Reshaping a minibinder for 4-carboxymuconolactone decarboxylase

The target, 4-carboxymuconolactone decarboxylase: MSEQDRDNGRAMRTRVMGEAFVERAMDKLDGFSRPVQDWINEHAWGSTWQREGIDLKTRSLVTCAMLAALGRSHELKGHVRGALNNGASLVELREVLLHSAVYAGAPAMLEAVRAAREVLAELGLELPDDQ

The starting binder, 89 residues long: SRRAERAARNEEIREAVQAVAQGRLRRRLRGPLGLDLGDLDPDDPIAAFGRLLSQLKRPEDRQFLLVQFYYQYPKIPPEVYQRELRRRR

Modelled complex:
Amino acid sequence: MSEQDRDNGRAMRTRVMGEAFVERAMDKLDGFSRPVQDWINEHAWGSTWQREGIDLKTRSLVTCAMLAALGRSHELKGHVRGALNNGASLVELREVLLHSAVYAGAPAMLEAVRAAREVLAELGLELPDDQ
Amino acid sequence: SRRAERAARNEEIREAVQAVAQGRLRRRLRGPLGLDLGDLDPDDPIAAFGRLLSQLKRPEDRQFLLVQFYYQYPKIPPEVYQRELRRRR
């Protein structure tokens, strides 16, 4: 991995998560956090997020499913916003989170749904019908 | 297909918001929505949001416009967008 991968990774992170998110993550870095943020930009955002085997919408939804299964609600909220930015519908998001319960269990899925609803409320989005 | 049609609308909406932010305003886009940028003011993003919002009928397209403006203008508080949504219903 290289400095170019880090720069490309920061650009992708910004495209998916938004400039404000990246600015907060990269602002006021110190000796403890800078290597962590550099690693994230270089090895996650500069690595698989650069691949085109699936589109960004699909990759965001996969990311949401994994975070739901892991119970990582804080990280999930950011990626819900990212999935919406990449064109995921609220129905697609609902179906991804609901399906995660089949393999990760209902409590993890319910926490994920709660986190997603908080994002939808923060953005003022109208909820989908139940179809 | 419906999925492809929605993707094309999303691309046009993203293009419109980028054009507002860059000040590259045109009379009308060529996508499936035909969004009209002719009277938008790049220095007044909330007015631009409202004008574009009034051109969208589908709830999912209105939602995607909001998401794109939130990303493009993150310093504008969510309450300001919500007030404009209520004004334009």

The site spans the target's V16 to A20, R81 to E92 and E122 to D129, with K57 alongside. The binder meets it mainly through helix 3, flanked by helices 1 and 4. All structures and effects here come from computer prediction, and no binding has been measured. Each mutant is built on and compared with the baseline, the best design so far.

1. Problem: What happens to binding in the P78L/L85Y mutant? Solution: It likely goes down. Both positions lie in helix 4, where P78 only brushes the target's E122 and L85 has no lasting partner. The mutant cannot be placed reliably on the target, and such sparse contacts do not explain why.

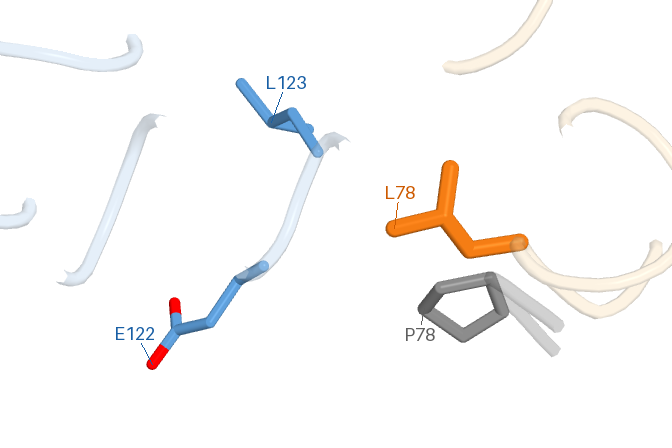
P78L near target E122 and L123, with the old side chain gray, the new one orange and target residues blue. Throughout, dashed lines are the polar contacts of just the one model drawn; the description keeps to bonds found in a majority of the models.

2. Problem: Were the binder to carry L66T/Y71L, how would it fare? Solution: Likely worse than the baseline. In helix 3, L66 grazes target L123 and L125, while Y71 lies against target V16 to G18, R81 and N85 and hydrogen-bonds to nearby backbone. Leucine cannot make those bonds, but with no trustworthy model of the mutant, the cause stays open.

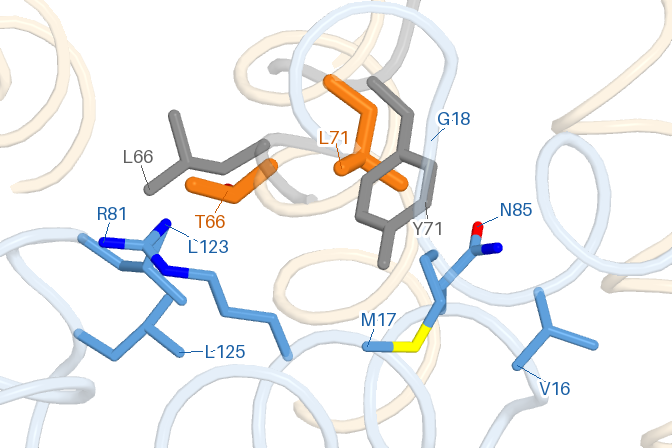
Y71L and L66T with target V16 to G18, R81, N85, L123 and L125.

3. Problem: Q63N/Y71T and the baseline bind about equally. True or false? Solution: False; the mutant is predicted to bind far better and becomes the baseline. In helix 3, the shorter N63 keeps its hydrogen bond to target E126's backbone and now rests against that residue as well as L125. Binder P59 also reaches target E126, and binder R62 forms a salt bridge with it. T71 gives up most of tyrosine's contacts but hydrogen-bonds to target N85. A closer grip on E126 may explain the gain, though neither mutation is tested alone.

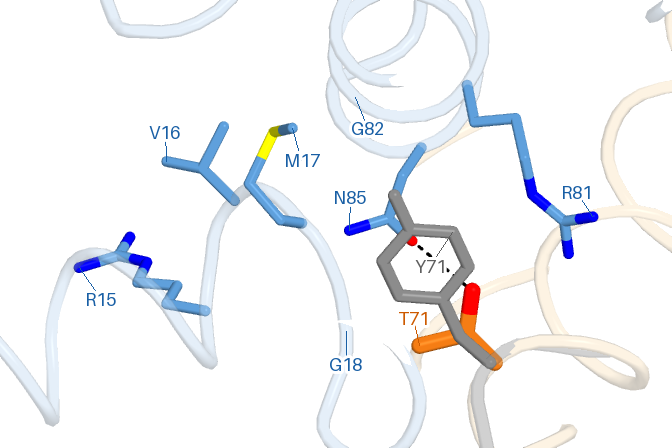
Y71T with target R15 to G18, R81, G82 and N85.

4. Problem: Is binding worse or better with N10F/N63E? Solution: Far worse, the prediction says, with no dependable placement. Phenylalanine cannot reproduce the side-chain hydrogen bond from N10, in helix 1, to target G87's backbone. E63 puts an acid where asparagine meets the target's acidic E126. Either could be costly.

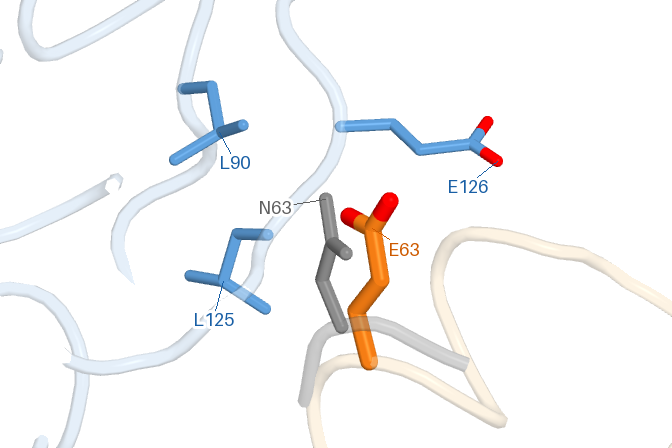
N63E with target L90, L125 and E126.

5. Problem: What happens to binding with N63D/L85M? Solution: It likely drops sharply. D63 still touches target L125, but positions 59, 62 and 63 all lose target E126. M85 gives up leucine's faint touch on target G124. Aspartate is asparagine's size, but it is negative and lacks the amide hydrogen-bond donor, so repulsion from E126 is a plausible cause.

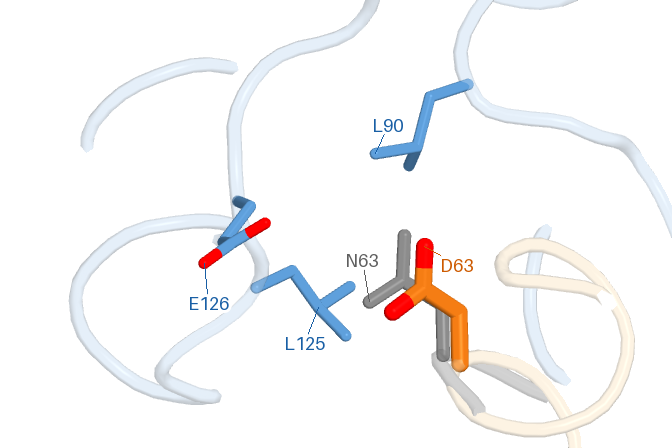
N63D with target L90, L125 and E126.

6. Problem: How would a binder carrying L66N/E84Y fare? Solution: Likely worse than the baseline. N66 stays against target L125 and adds a hydrogen bond to target L123's backbone, but binder Y70 and Q82 lose theirs to that residue, and T71 loses its bond to target N85. Position 84, in helix 4, has no regular partner either way. The new bond seems a poor trade.

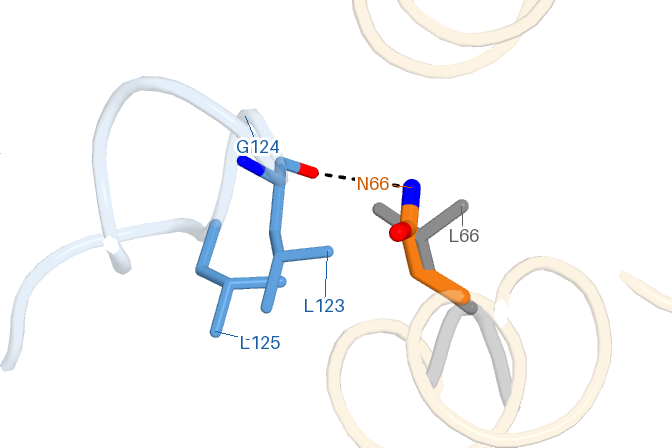
L66N with target L123, G124 and L125.

7. Problem: L66A/Y70R binds about as well as the baseline. True or false? Solution: False; predicted binding is worse. Alanine scarcely reaches target L125, which leucine covers. R70, in helix 3, shifts tyrosine's backbone hydrogen bond from target L123 to E122 and brings a positive charge near target R81. Binder T71 also loses target N85. Thinner packing and repulsion may both contribute.

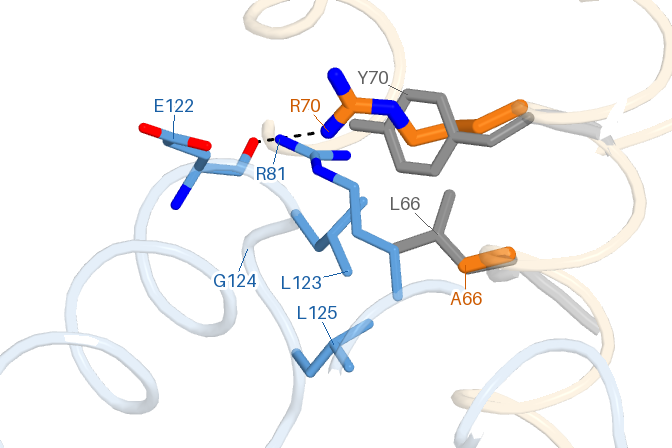
Y70R and L66A with target R81 and E122 to L125.

8. Problem: Is binding worse or better with P59R/T71F? Solution: Predicted to be better, so both mutations join the baseline. R59, early in helix 3, extends proline's contact with target E126 to P128 and hydrogen-bonds to L127's backbone. F71 trades threonine's hydrogen bond for a ring lying across target M17, G18, R81 and N85. Both bury more surface, presumably, so the credit cannot be divided.

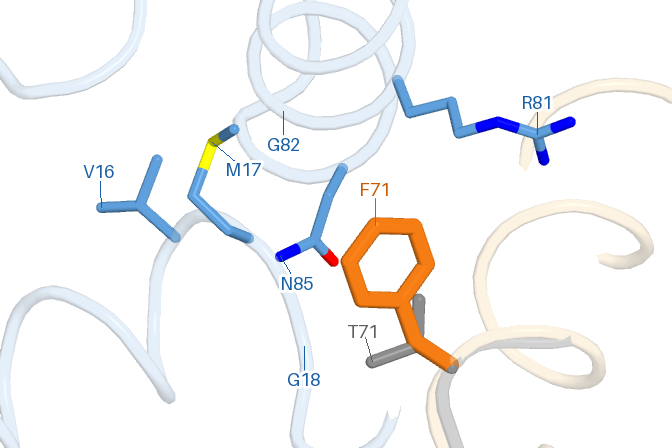
T71F with target V16 to G18, R81, G82 and N85.

9. Problem: What happens to binding with R6Q/V67Y? Solution: It likely falls a long way. In helix 1, Q6 exchanges a salt bridge with target E92 for a hydrogen bond to target G87's backbone. In helix 3, V67 nestles against target L84, N85 and L125, whereas tyrosine keeps only L84. Binder F71 also loses target R81, suggesting that Y67 is too bulky for the helix to settle.

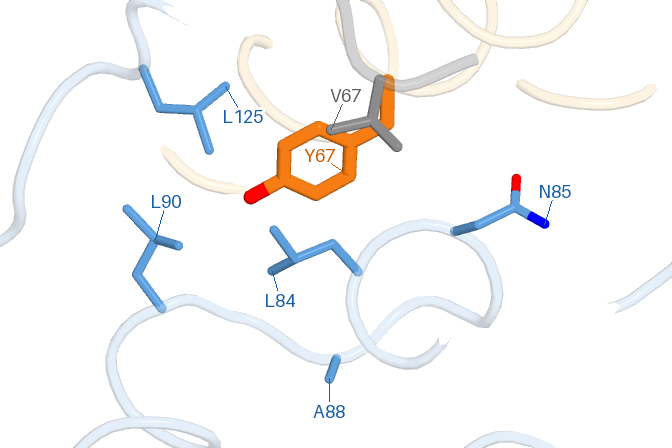
V67Y with target L84, N85, A88, L90 and L125.

10. Problem: Were the binder to carry Y70Q/L85Y, how would it fare? Solution: Likely better, making this the new baseline. Q70 preserves tyrosine's contact and backbone hydrogen bond with target L123. Binder Y85 lies against target E126 and hydrogen-bonds to it, where leucine only skims G124. That new bond may help, although L85Y also appears in mutant 1, which loses, so its value may depend on the other mutations present.

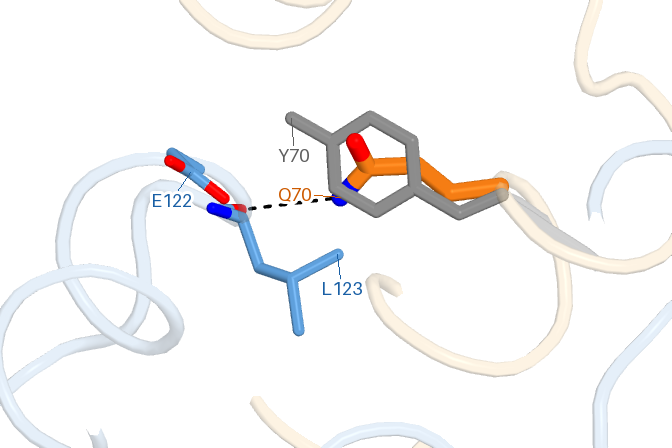
Y70Q with target E122 and L123.

11. Problem: R6D/V67I and the baseline bind about equally. True or false? Solution: True, as modelled, and the baseline stays. I67 touches target L84 and L125 just as valine does. D6 abandons arginine's bonds to target G87 and E92, and its closeness to the positive K57. Those bonds look dispensable, which points toward V67Y as the trouble in mutant 9.

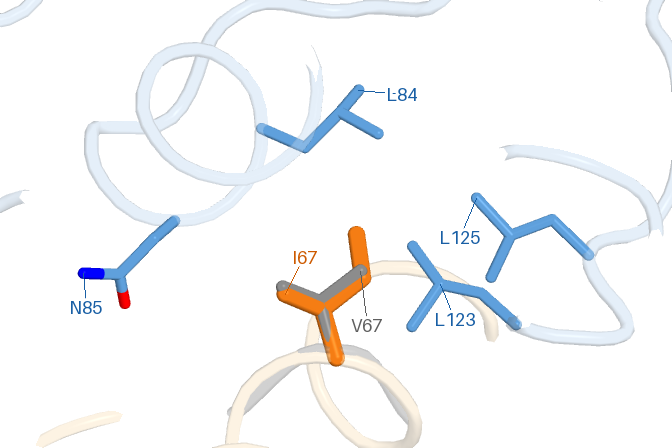
V67I with target L84, N85, L123 and L125.

12. Problem: Is binding worse or better with E60D/Q68L? Solution: Neither; it is predicted to stay about level, and the baseline is kept. In helix 3, either acid at 60 just grazes target S89. L68 cannot make glutamine's hydrogen bonds to target N85. New contacts may compensate: binder F64 leans on that asparagine, and R59 pairs with target D129.

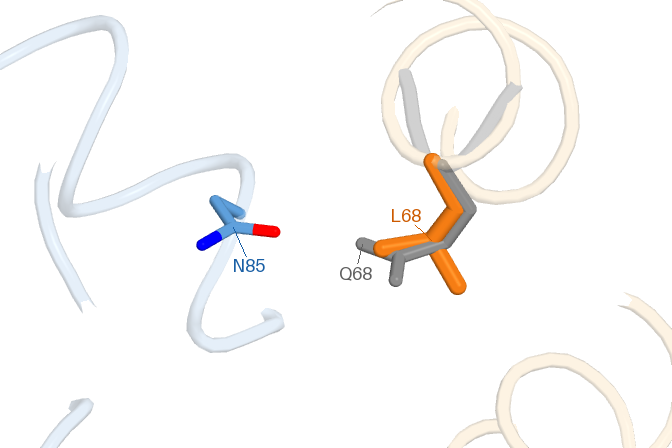
Q68L with target N85.

13. Problem: What happens to binding with R62Y/V67E? Solution: It likely goes down steeply, and no convincing complex emerges. Tyrosine cannot form R62's salt bridge with target E126, and glutamate brings charge to the spot where valine meets target L84 and L125. Both are chemically poor matches, and either might account for the loss.

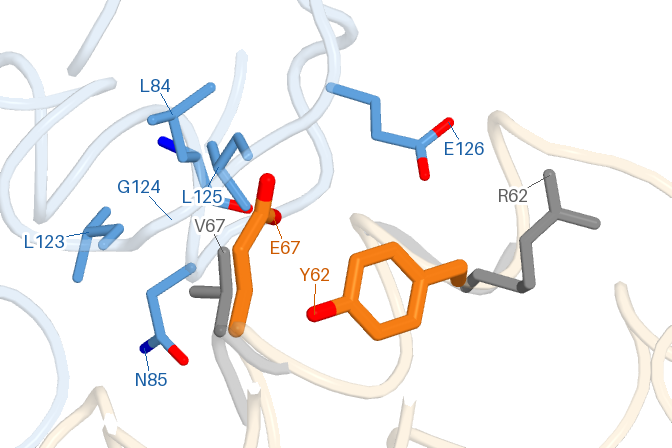
V67E and R62Y with target L84, N85 and L123 to E126.

14. Problem: How would the binder fare with F64S/P78H? Solution: Likely far worse than the baseline. F64, in helix 3, covers target G87, whose lack of a side chain lets a ring approach closely. Serine loses that contact, and binder Q68 lets go of target N85. H78 turns proline's light touch on target E122 into a backbone hydrogen bond, apparently too little to compensate.

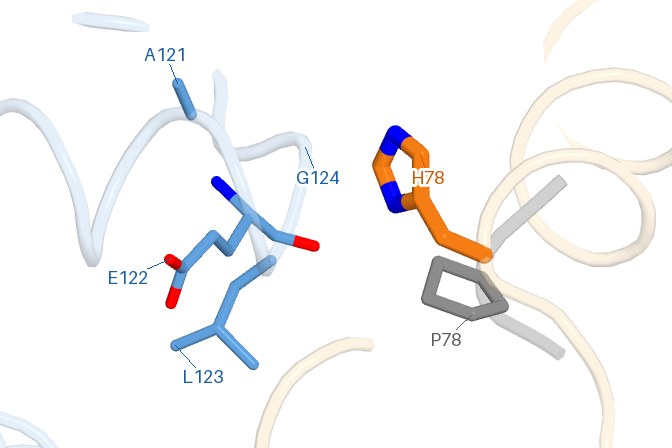
P78H with target A121 to G124.

15. Problem: L66A/V67R binds about as well as the baseline. True or false? Solution: False; it is expected to bind far worse. A66 loses target G124 and nearly all contact with L125. R67 keeps target L84 and reaches N85 and L123, but leaves L125. Binder F71 slips off target M17 and R81, and P74 off A20, suggesting that the long, charged arginine displaces the helix.

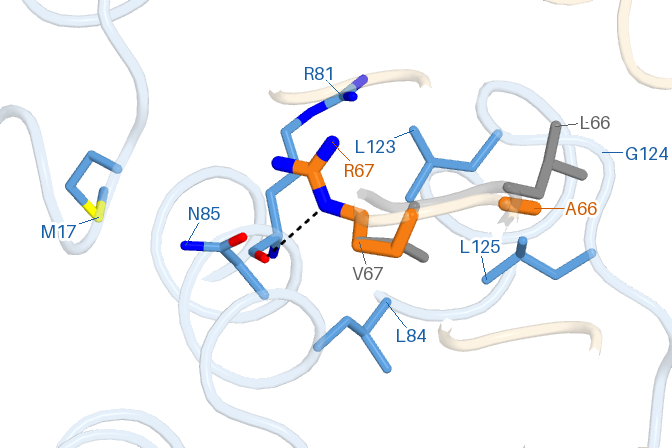
V67R and L66A with target M17, R81, L84, N85 and L123 to L125.

16. Problem: Is binding worse or better with E60K/L66K? Solution: Far worse, by prediction. K60 drops glutamate's slight contact with target S89. K66 retains leucine's contacts with target G124 and L125 and adds a hydrogen bond to G124's backbone. Further off, binder R6 and R14 lose bonds to target G87, E92 and N85. The local contacts do not explain so large a fall.

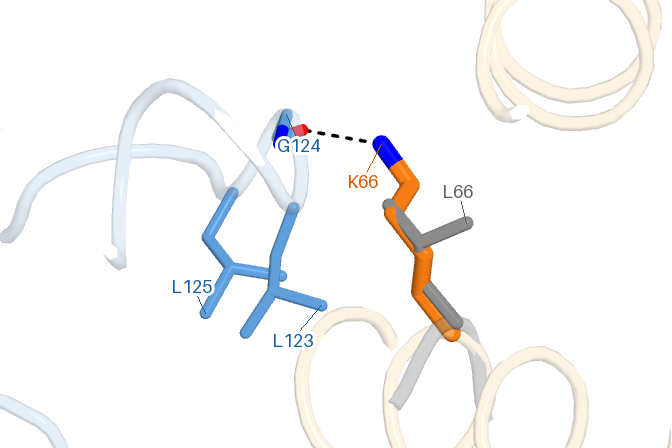
L66K with target L123, G124 and L125.

17. Problem: What happens to binding with L66I/F71L? Solution: It likely declines sharply. I66 keeps target L125 but loses G124. L71 holds only target N85, leaving M17, G18 and R81, and binder R6 and R14 again lose bonds. Lost coverage may matter, but T71 has just as short a reach in the improved mutant 3, so that is probably not the whole story.

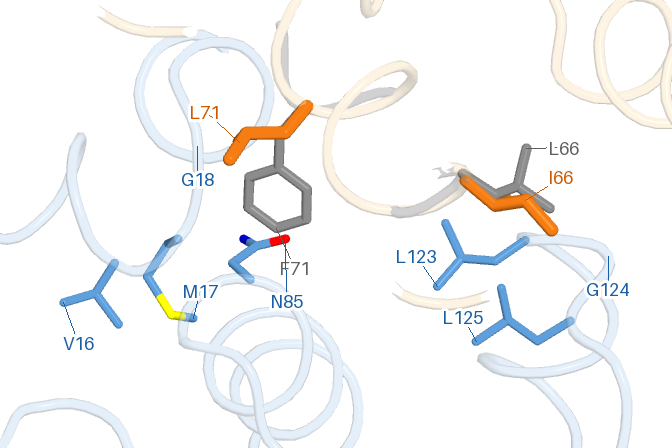
F71L and L66I with target V16 to G18, N85 and L123 to L125.

18. Problem: Were the binder to carry R3Y/P74L, how would it fare? Solution: Likely far worse than the baseline. In helix 1, Y3 skims target K57 and E92, where arginine by now has no firm partner. In the loop after helix 3, L74 touches target E19 in place of proline's partner, A20. Proline's rigidity may help shape this loop, though the pair cannot be separated.

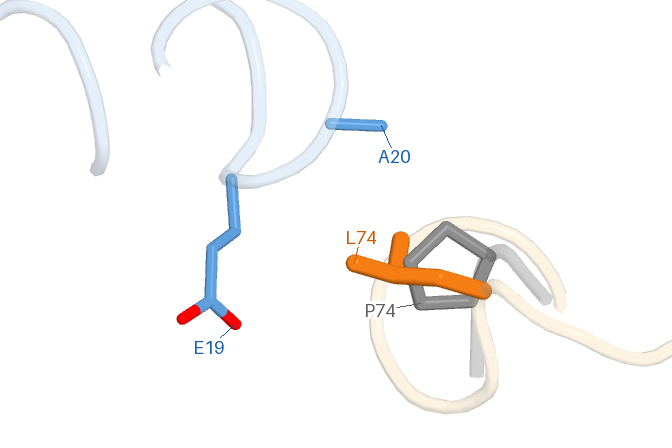
P74L with target E19 and A20.

The best design overall is mutant 10, which differs from the start by P59R/Q63N/Y70Q/Y71F/L85Y. It is predicted to bind far better, with a confidently modelled interface.

Its sequence: SRRAERAARNEEIREAVQAVAQGRLRRRLRGPLGLDLGDLDPDDPIAAFGRLLSQLKRREDRNFLLVQFQFQYPKIPPEVYQREYRRRR

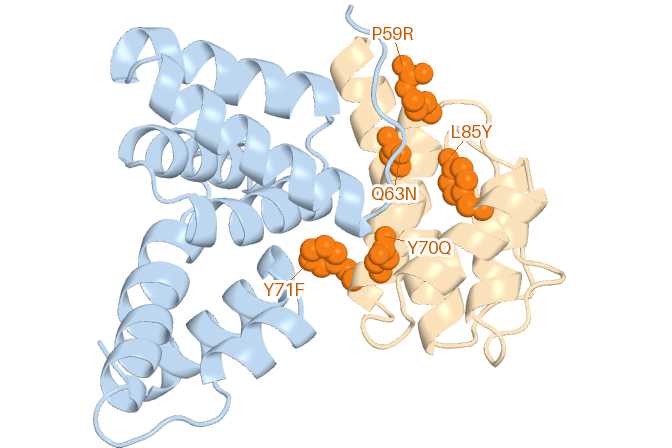
The final complex, with the target pale blue, the binder pale orange and side chains that differ from the start as orange spheres.

So what does this target want? Because mutations come in pairs, every preference is an inference. The predictions favor a helix 3 with a nonpolar core: F64 over target G87, leucine at 66 against target G124 and L125, valine or isoleucine at 67 against target L84 and L125, and phenylalanine at 71 across target M17, G18, R81 and N85. Just beyond it, they favor keeping P74 beside target A20.

They also favor surrounding target E126 with positive or hydrogen-bonding side chains, here the binder's R59, R62, N63 and Y85, and a neutral hydrogen-bond donor at 70 for target L123's backbone. The bonds made by binder R6 and Q68 look more negotiable. The predictions argue against acids at 63, aromatic bulk or charge at 67, arginine at 70 and leucine at 71, and every mutant that replaces L66 loses ground.